Side-chain variants of a minibinder against a cystatin domain-containing protein

The target was a cystatin domain-containing protein from Bilateria.

Target sequence: MSVGRTSEIHKATEEVQHLAEEIRGDLEAKTGRHFPEFKAIEYMTQLVSGINYFVRIQVDDNDYIHVRIFKPLPHTGNKPEVSNYQTSKTKDDSLTYF

Starting minibinder sequence: NEEEQEEEERRLERDIRDYTRQIRALRRLLRRYPHGNVTFRMEMESGVEVSNEGPAEELREHLRDVIEDLRALRRFLRELRRQ

Computed backbone of the complex, before any changes:
């Protein structure tokens, strides 16, 4: 079954960077870190009722976090939320579904 | 303020256009491929690439959800404009 398949990996856009900034505070709280950098590098998407984004974010030199962000439909009034994340990623790691 | 409301209206109008295009594309796709696994792909006005793949039946469920969401977005835009 291929339900839940993501898109191909794409370079982050300004829209994706903005989305990352919306959840930055939540991610810092969840990881217990203050990030010196927060630059979206790549993303994948999955259409649901809303959009799941899987974003590779550079948070320091050779230190990346892969984050799953659920962006709800705009009429709900709900904010994007971090639904999962993977820490301690390096330049040798690739974005995957999780 | 008036500038913030106008910007919110523009974002909402963009979302409505994206959802309208998604609905039309999904309907065309599902008419052509009513059974089996299908792949849906589109680019939003923002440039973000979105996709979904799965049994046609599951994409129909998604289509129903998007239709309801578009209706809600249109209601929300009408209410916003009345302010």
């Amino acid at each position: 079954m291929s339900v839940g398949r993501t898109s191909e990996i794409h370079k982050a856009t300004e829209e994706v960077q903005h989305l990352a900034e919306e959840i930055r505070g939540d991610l810092e709280a969840k990881t217990g870190r203050h990030f010196p950098e927060f630059k979206a590098i790549e993303y994948m998407t999955q259409l649901v009722s809303g959009i799941n984004y899987f974003v590779r974010i550079q948070v320091d030199d050779n230190d990346y976090i892969h984050v799953r962000i659920f962006k709800p439909l705009p009429h709900t009034g709900n904010k994007p939320e971090v639904s999962n994340y993977q820490t301690s990623k390096t330049k040798d790691d690739s974005l995957t579904y999780f | 303020n008036e500038e913030e409301q106008e910007e919110e209206e523009r974002r909402l109008e963009r979302d409505i256009r994206d959802y309208t295009r998604q609905i039309r594309a999904l309907r065309r796709l599902l008419r052509r491929y009513p059974h089996g696994n299908v792949t849906f792909r589109m680019e939003m006005e923002s440039g973000v690439e979105v996709s979904n793949e799965g049994p046609a039946e599951e994409l129909r469920e998604h289509l129903r959800d998007v239709i309801e969401d578009l209706r809600a977005l249109r209601r929300f835009l009408r209410e916003l404009r009345r302010q």

Every structure and outcome described here reflects a computed view of the interface, and none was measured in the laboratory.

1. The first swap, H62L, fell in the binder's second helix, where His62 rested against Leu47 on a target strand. According to the prediction, the variant bound far better than the starting design, and it became the working design. Leu62 reached both Leu47 and Val48 of the target, probably because an aliphatic side chain suited this nonpolar patch better than a polar ring. Among the accompanying shifts, binder Gln22 met target Leu47, and binder Val50 left target Thr45 and Leu47 for Ile51.

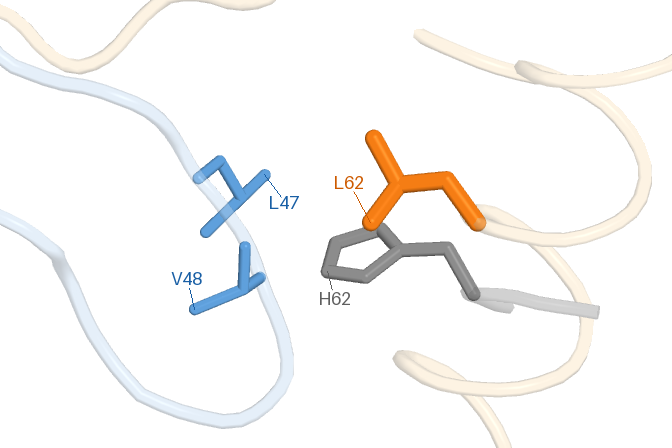
The H62L swap beside target Leu47 and Val48, with the old side chain in gray, the new one in orange and target residues in blue. Throughout, dashed lines are the polar contacts of just the one model drawn; only those that persist from model to model count as bonds in the text.

2. Farther along the same helix, F76R replaced a phenylalanine that lay against target His75. The computed verdict on binding was strongly unfavorable, and Phe76 was retained. Arg76 formed a hydrogen bond to the backbone of target Pro74 but no longer packed on His75. The polar bond was apparently a poor substitute for contact between rings.

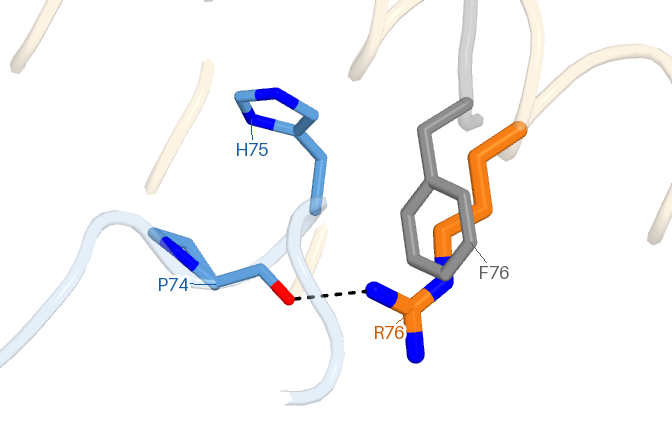
The F76R swap with target Pro74 and His75.

3. The swap A72T enlarged another second-helix residue that touched target His75. In short, predicted binding was much worse, and the swap was dropped. Although larger than alanine, Thr72 made no lasting contact with the target. Its branched side chain may have fitted poorly where the helix approached His75, and threonine is also less favorable than alanine within a helix.

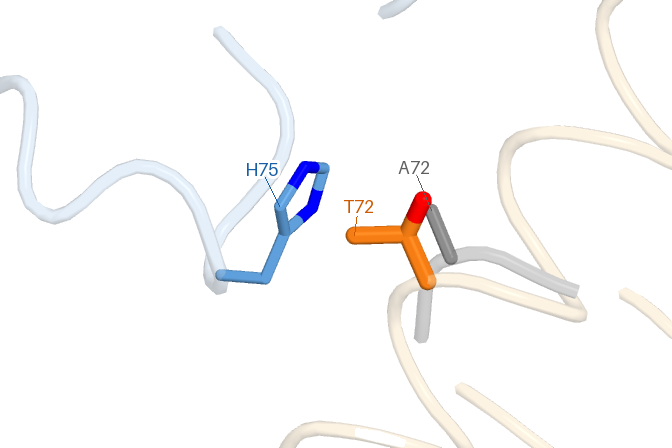
The A72T swap with target His75.

4. In the binder's first strand, M44W replaced a methionine in contact with target Ile51. Carrying this swap, the binder formed a modelled interaction stronger than that of the working design, so M44W was carried forward with H62L. Trp44 kept the same partner, and its broad ring plausibly covered the isoleucine more fully. Elsewhere, binder Leu73 and Phe76 gained contact with target Leu73 and Pro74, respectively, while binder Glu49 lost a hydrogen bond to target His10.

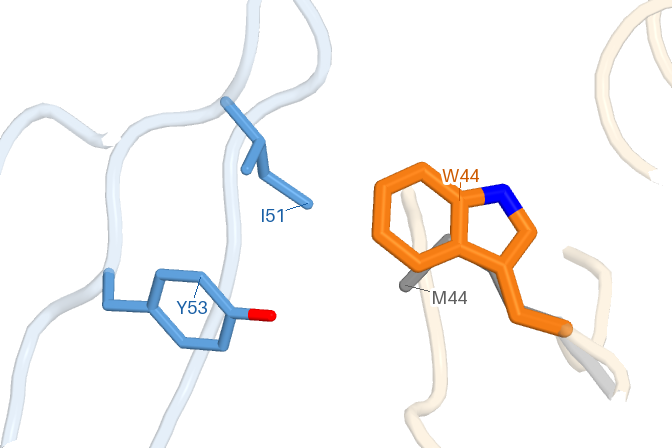
The M44W swap with target Ile51 and Tyr53.

5. The swap V48E altered the binder's second strand, where Val48 sat against target Glu15, Tyr43 and Tyr53. The variant was predicted to bind far worse than the working design and was set aside. It could not be placed reliably on the target, leaving its contacts unknown. A likely difficulty was the introduction of a negative charge among aromatic rings and next to another glutamate.

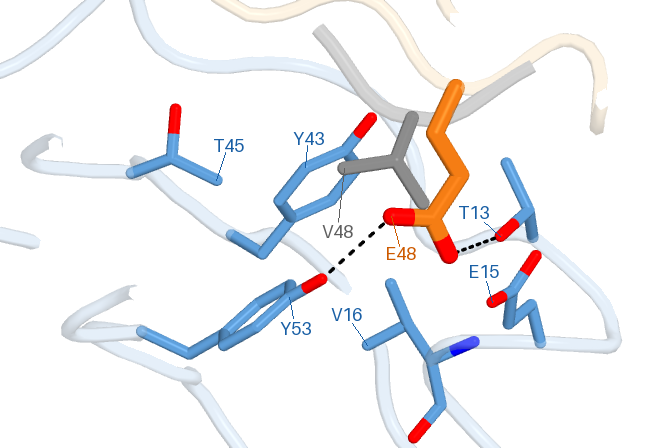
The V48E swap with nearby target residues, including Glu15, Tyr43 and Tyr53.

6. This round applied F76R to the design containing Trp44, in which binder Phe76 touched both Pro74 and His75 of the target. The predicted effect on binding was strongly unfavorable, and phenylalanine again stayed. This time no dependable bound arrangement emerged. Together, the two tests suggested that a flexible, charged side chain could not replace the ring at this end of the helix.

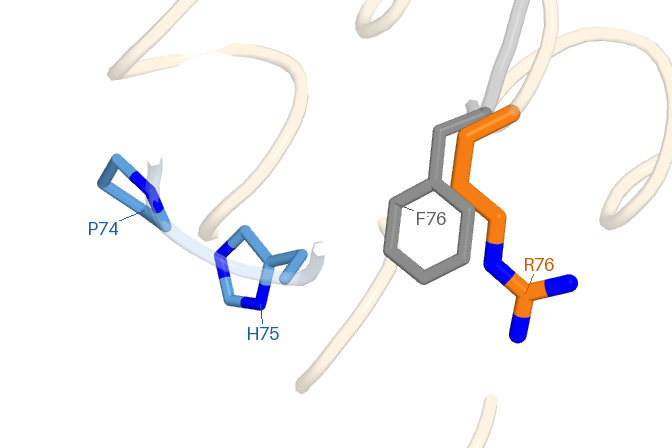
The F76R swap in the Trp44 background, with target Pro74 and His75.

7. The swap N37G removed the side chain of a first-strand asparagine that had no persistent contact with the target. Put briefly, the computed outcome was far worse, and Asn37 was kept. The variant's position on the target was uncertain, and the contacts offered no explanation. Glycine may have loosened the strand by giving its backbone more freedom.

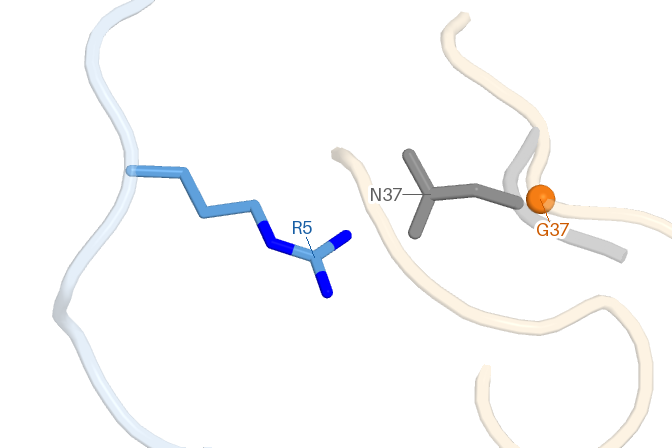
The N37G variant laid onto the working design's pose, with target Arg5.

8. In the second helix, D69Y replaced an aspartate that hydrogen-bonded to target Ser49 and lay against both that serine and target Leu73. With tyrosine there, the predicted interaction was much weaker than that of the working design, which remained unchanged. No trustworthy model of the complex resulted. The bulky ring probably could not reproduce the short polar link and may have crowded the target's loops.

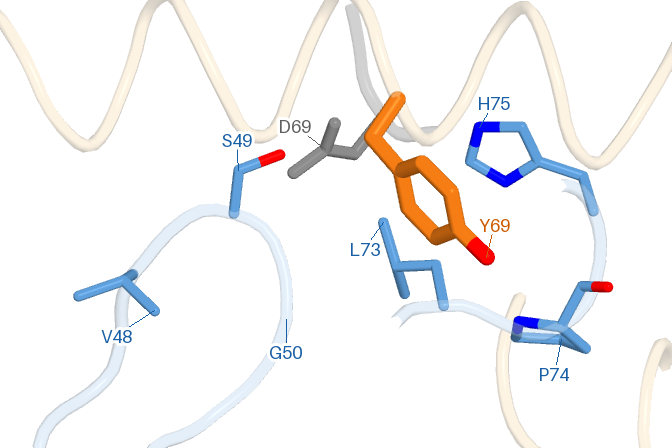
The D69Y variant laid onto the working design's pose, with target residues including Ser49 and Leu73.

9. The swap L62M returned to the second-helix leucine that contacted target Leu47 and Val48. According to the prediction, this variant bound far worse than the working design, so leucine stayed. Met62 only grazed target Leu47, and binder Gln22 lost its contact with that residue, although binder Trp44 gained one. Since both histidine and methionine ranked below leucine, the site seemed to favor a compact, branched shape as well as nonpolar character.

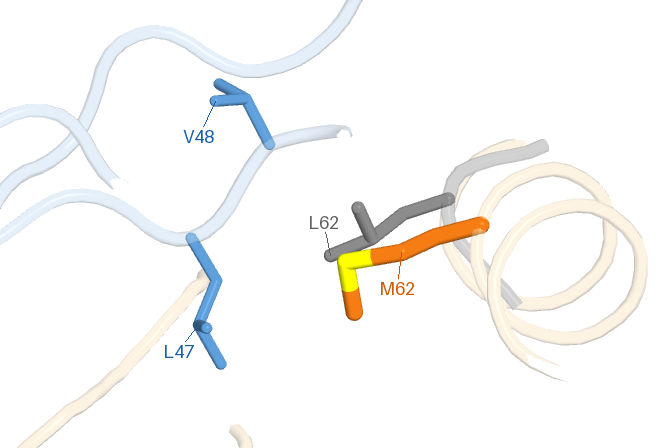
The L62M swap with target Leu47 and Val48.

10. In the binder's first helix, Y19H changed a tyrosine that leaned on Leu73 in a target loop. The modelled verdict on binding was heavily unfavorable, and the swap was not adopted. The variant had no well-defined placement from which to read contacts. Histidine's smaller, more polar ring presumably offered the leucine less nonpolar surface than tyrosine had.

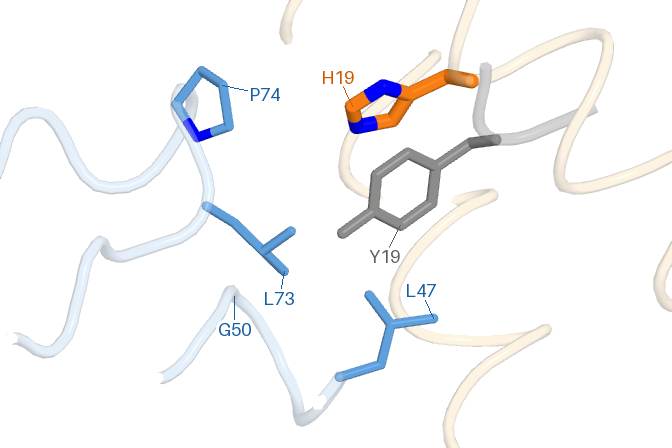
The Y19H swap with target Leu47, Gly50, Leu73 and Pro74.

11. Also in the first helix, R14Q replaced an arginine that formed a salt bridge with target Glu15. In a word, predicted binding was worse, and Arg14 was retained. Gln14 found no stable partner on the target. Being shorter and uncharged, it probably could not maintain the attraction to the glutamate.

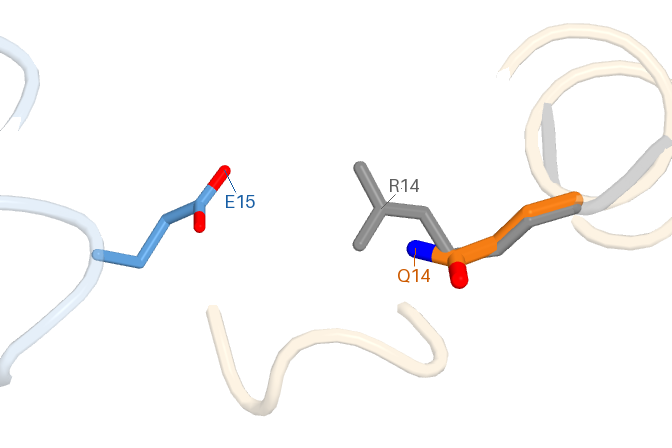
The R14Q swap with target Glu15.

12. The swap E53P placed proline in the second strand, where binder Glu53 only brushed target Met1. The resulting binder formed a far weaker computed interaction than the working design and was discarded. Its binding geometry was unresolved. Loss of so marginal a contact hardly explained the result; more plausibly, proline distorted the strand through its constrained backbone and lack of an amide hydrogen.

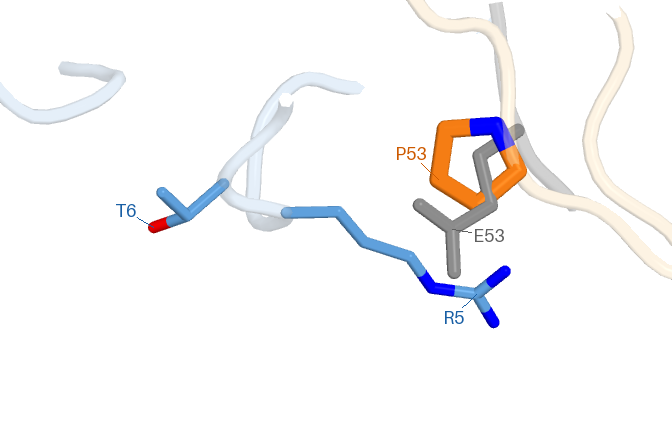
The E53P variant laid onto the working design's pose, with target Arg5 and Thr6.

13. Farther along that strand, P55E replaced a proline with no regular partner on the target. The variant was predicted to bind much less well than the working design, and Pro55 stayed. No convincing bound structure was obtained, and direct contacts did not account for the decline. Here proline's rigidity may have helped set the path of the chain toward the second helix.

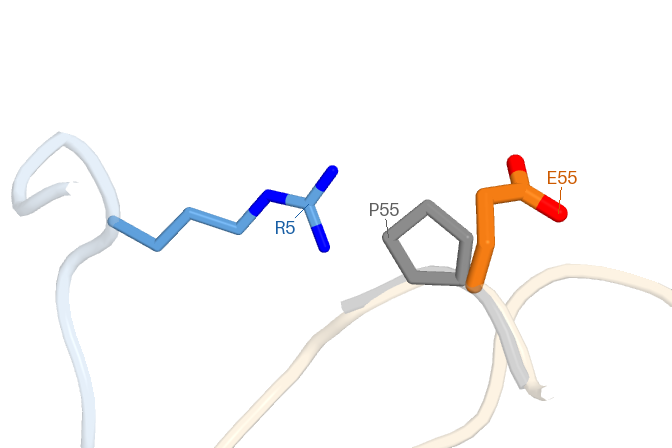
The P55E variant laid onto the working design's pose, with target Arg5.

14. The swap R14H revisited the first-helix arginine paired with target Glu15. The computed verdict was strongly unfavorable, and the working design stood. Unlike the glutamine variant, this one could not be positioned with confidence. Histidine likewise lacks arginine's reach and is mostly uncharged, but a missing salt bridge alone did not explain the larger penalty.

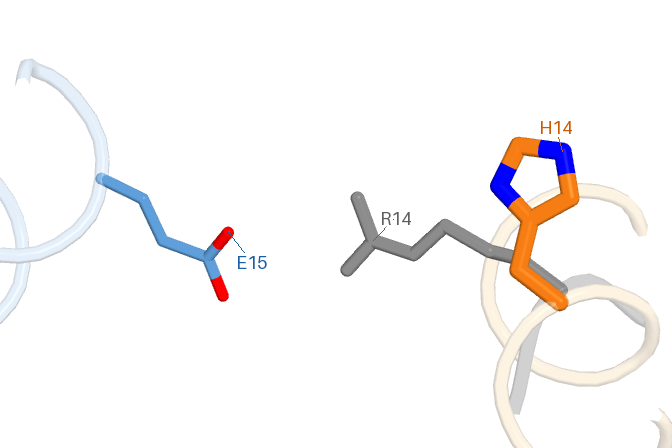
The R14H swap with target Glu15.

15. Nearby in the first helix, L12E replaced a leucine that made only glancing contact with target Pro74. Summed up, the prediction was far worse, and leucine was kept. The variant's docking remained uncertain, and the slight original contact gave little clue why. A charge may have been poorly tolerated near the proline, or may have disturbed the binder's own packing.

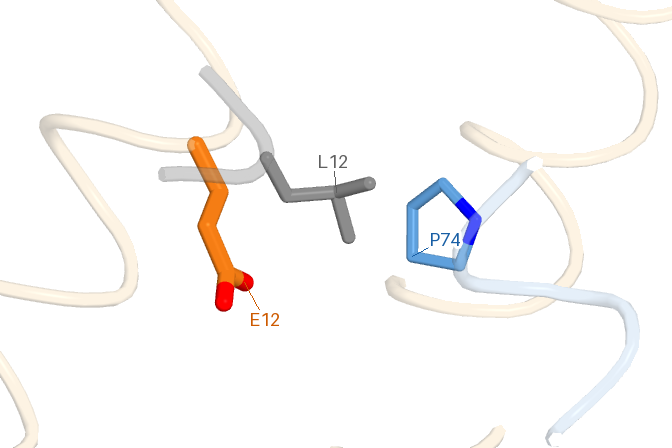
The L12E variant laid onto the working design's pose, with target Pro74.

16. In the second strand, E49Y replaced a glutamate that touched target His10 and made backbone hydrogen bonds to target Tyr43 and Thr45. Carrying this swap, the binder formed a stronger predicted interaction than the working design, and E49Y joined H62L and M44W. Tyr49 kept the same contacts, so the reason was not evident, though its ring may have packed better against the histidine. The salt bridge from binder Arg14 to target Glu15 disappeared, suggesting that it was dispensable in this background.

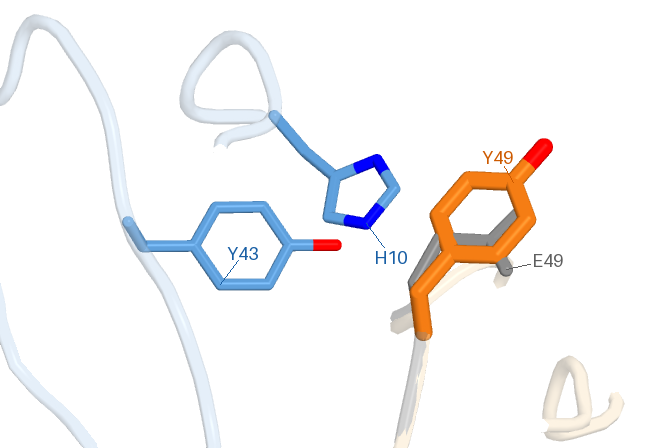
The E49Y swap with target His10 and Tyr43.

17. At the adjacent binder position, V48M lengthened a valine that now contacted target Glu15 and Tyr53. According to the prediction, the variant bound worse than the working design, and it was not carried forward. Met48 kept those partners and also reached target Val16 and Tyr43, while binder Ser51 gained a hydrogen bond to target Glu8. The added contacts did not explain the decline. Valine's compact shape and preference for strands may have favored it over both methionine and glutamate.

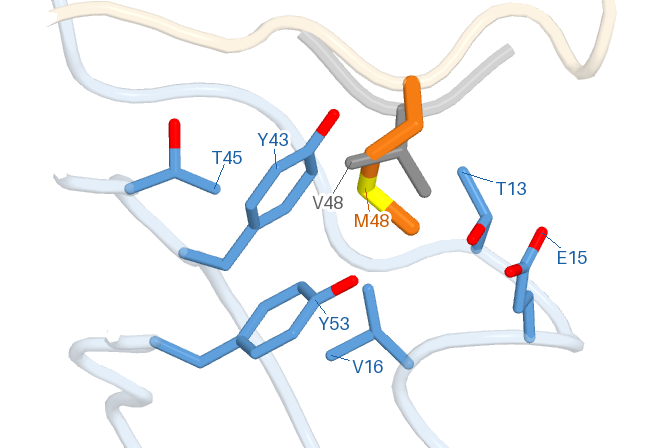
The V48M swap with target residues including Glu15, Val16, Tyr43 and Tyr53.

18. The swap N52M replaced a second-strand asparagine that hydrogen-bonded to the backbone of target Leu47. The modelled verdict on binding was strongly unfavorable, and Asn52 remained. Met52 lay against Leu47 without that bond, and binder Ser51 lost its hydrogen bond to the backbone of target Thr45. Binder Gln22 and Asp69 also lost packing against target Leu47 and Ser49, respectively. The asparagine's polar link had probably helped to align the surrounding interface.

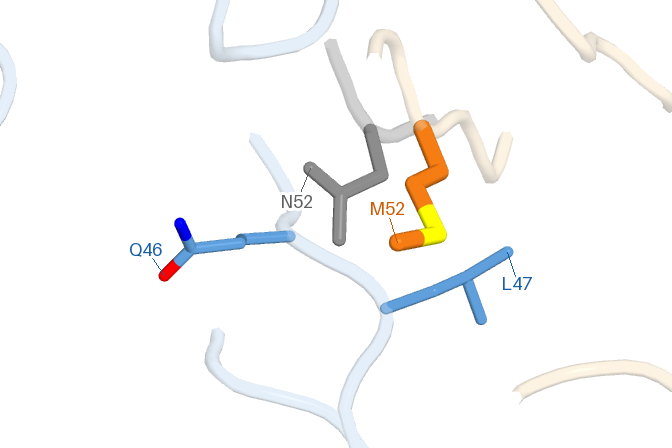
The N52M swap with target Gln46 and Leu47.

The best design of the series carried H62L, M44W and E49Y. It was predicted to bind far better than the starting design, and its interface was modelled with confidence.

Final minibinder sequence: NEEEQEEEERRLERDIRDYTRQIRALRRLLRRYPHGNVTFRMEWESGVYVSNEGPAEELRELLRDVIEDLRALRRFLRELRRQ

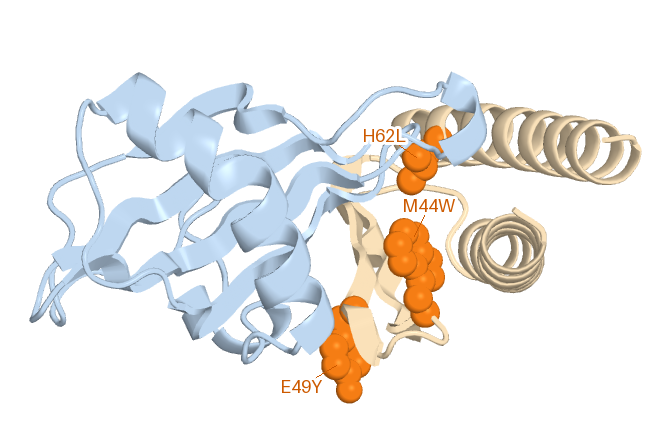
The whole final complex, with the target in pale blue, the binder in pale orange and the side chains changed by H62L, M44W and E49Y as orange spheres.

Taken together, the predictions favored a binder that laid a strand along target Tyr43, Thr45 and Leu47 and covered the neighboring nonpolar surface. Binder Tyr49, Ser51 and Asn52 supplied the hydrogen bonds along that strand. Target Leu47 was covered by binder Gln22, Phe40 and Leu62, with leucine clearly preferred to histidine or methionine at position 62. Aromatic residues were favored at binder position 44, against target Ile51, and at position 49, against target His10, whereas compact valine did best at binder position 48.

Around target Leu73, Pro74 and His75, the predictions favored keeping the rings of binder Tyr19 and Phe76 and the small side chain of binder Ala72, with binder Asp69 bonded to nearby target Ser49. Arginine was the best residue tested at binder position 14, although its salt bridge was absent from the final model. The predictions argued against adding charge at binder positions 12, 48 and 76, trading the short polar side chains at 52 and 69 for larger, more hydrophobic ones, and altering backbone flexibility at 37, 53 and 55, even though those last positions had little or no contact with the target.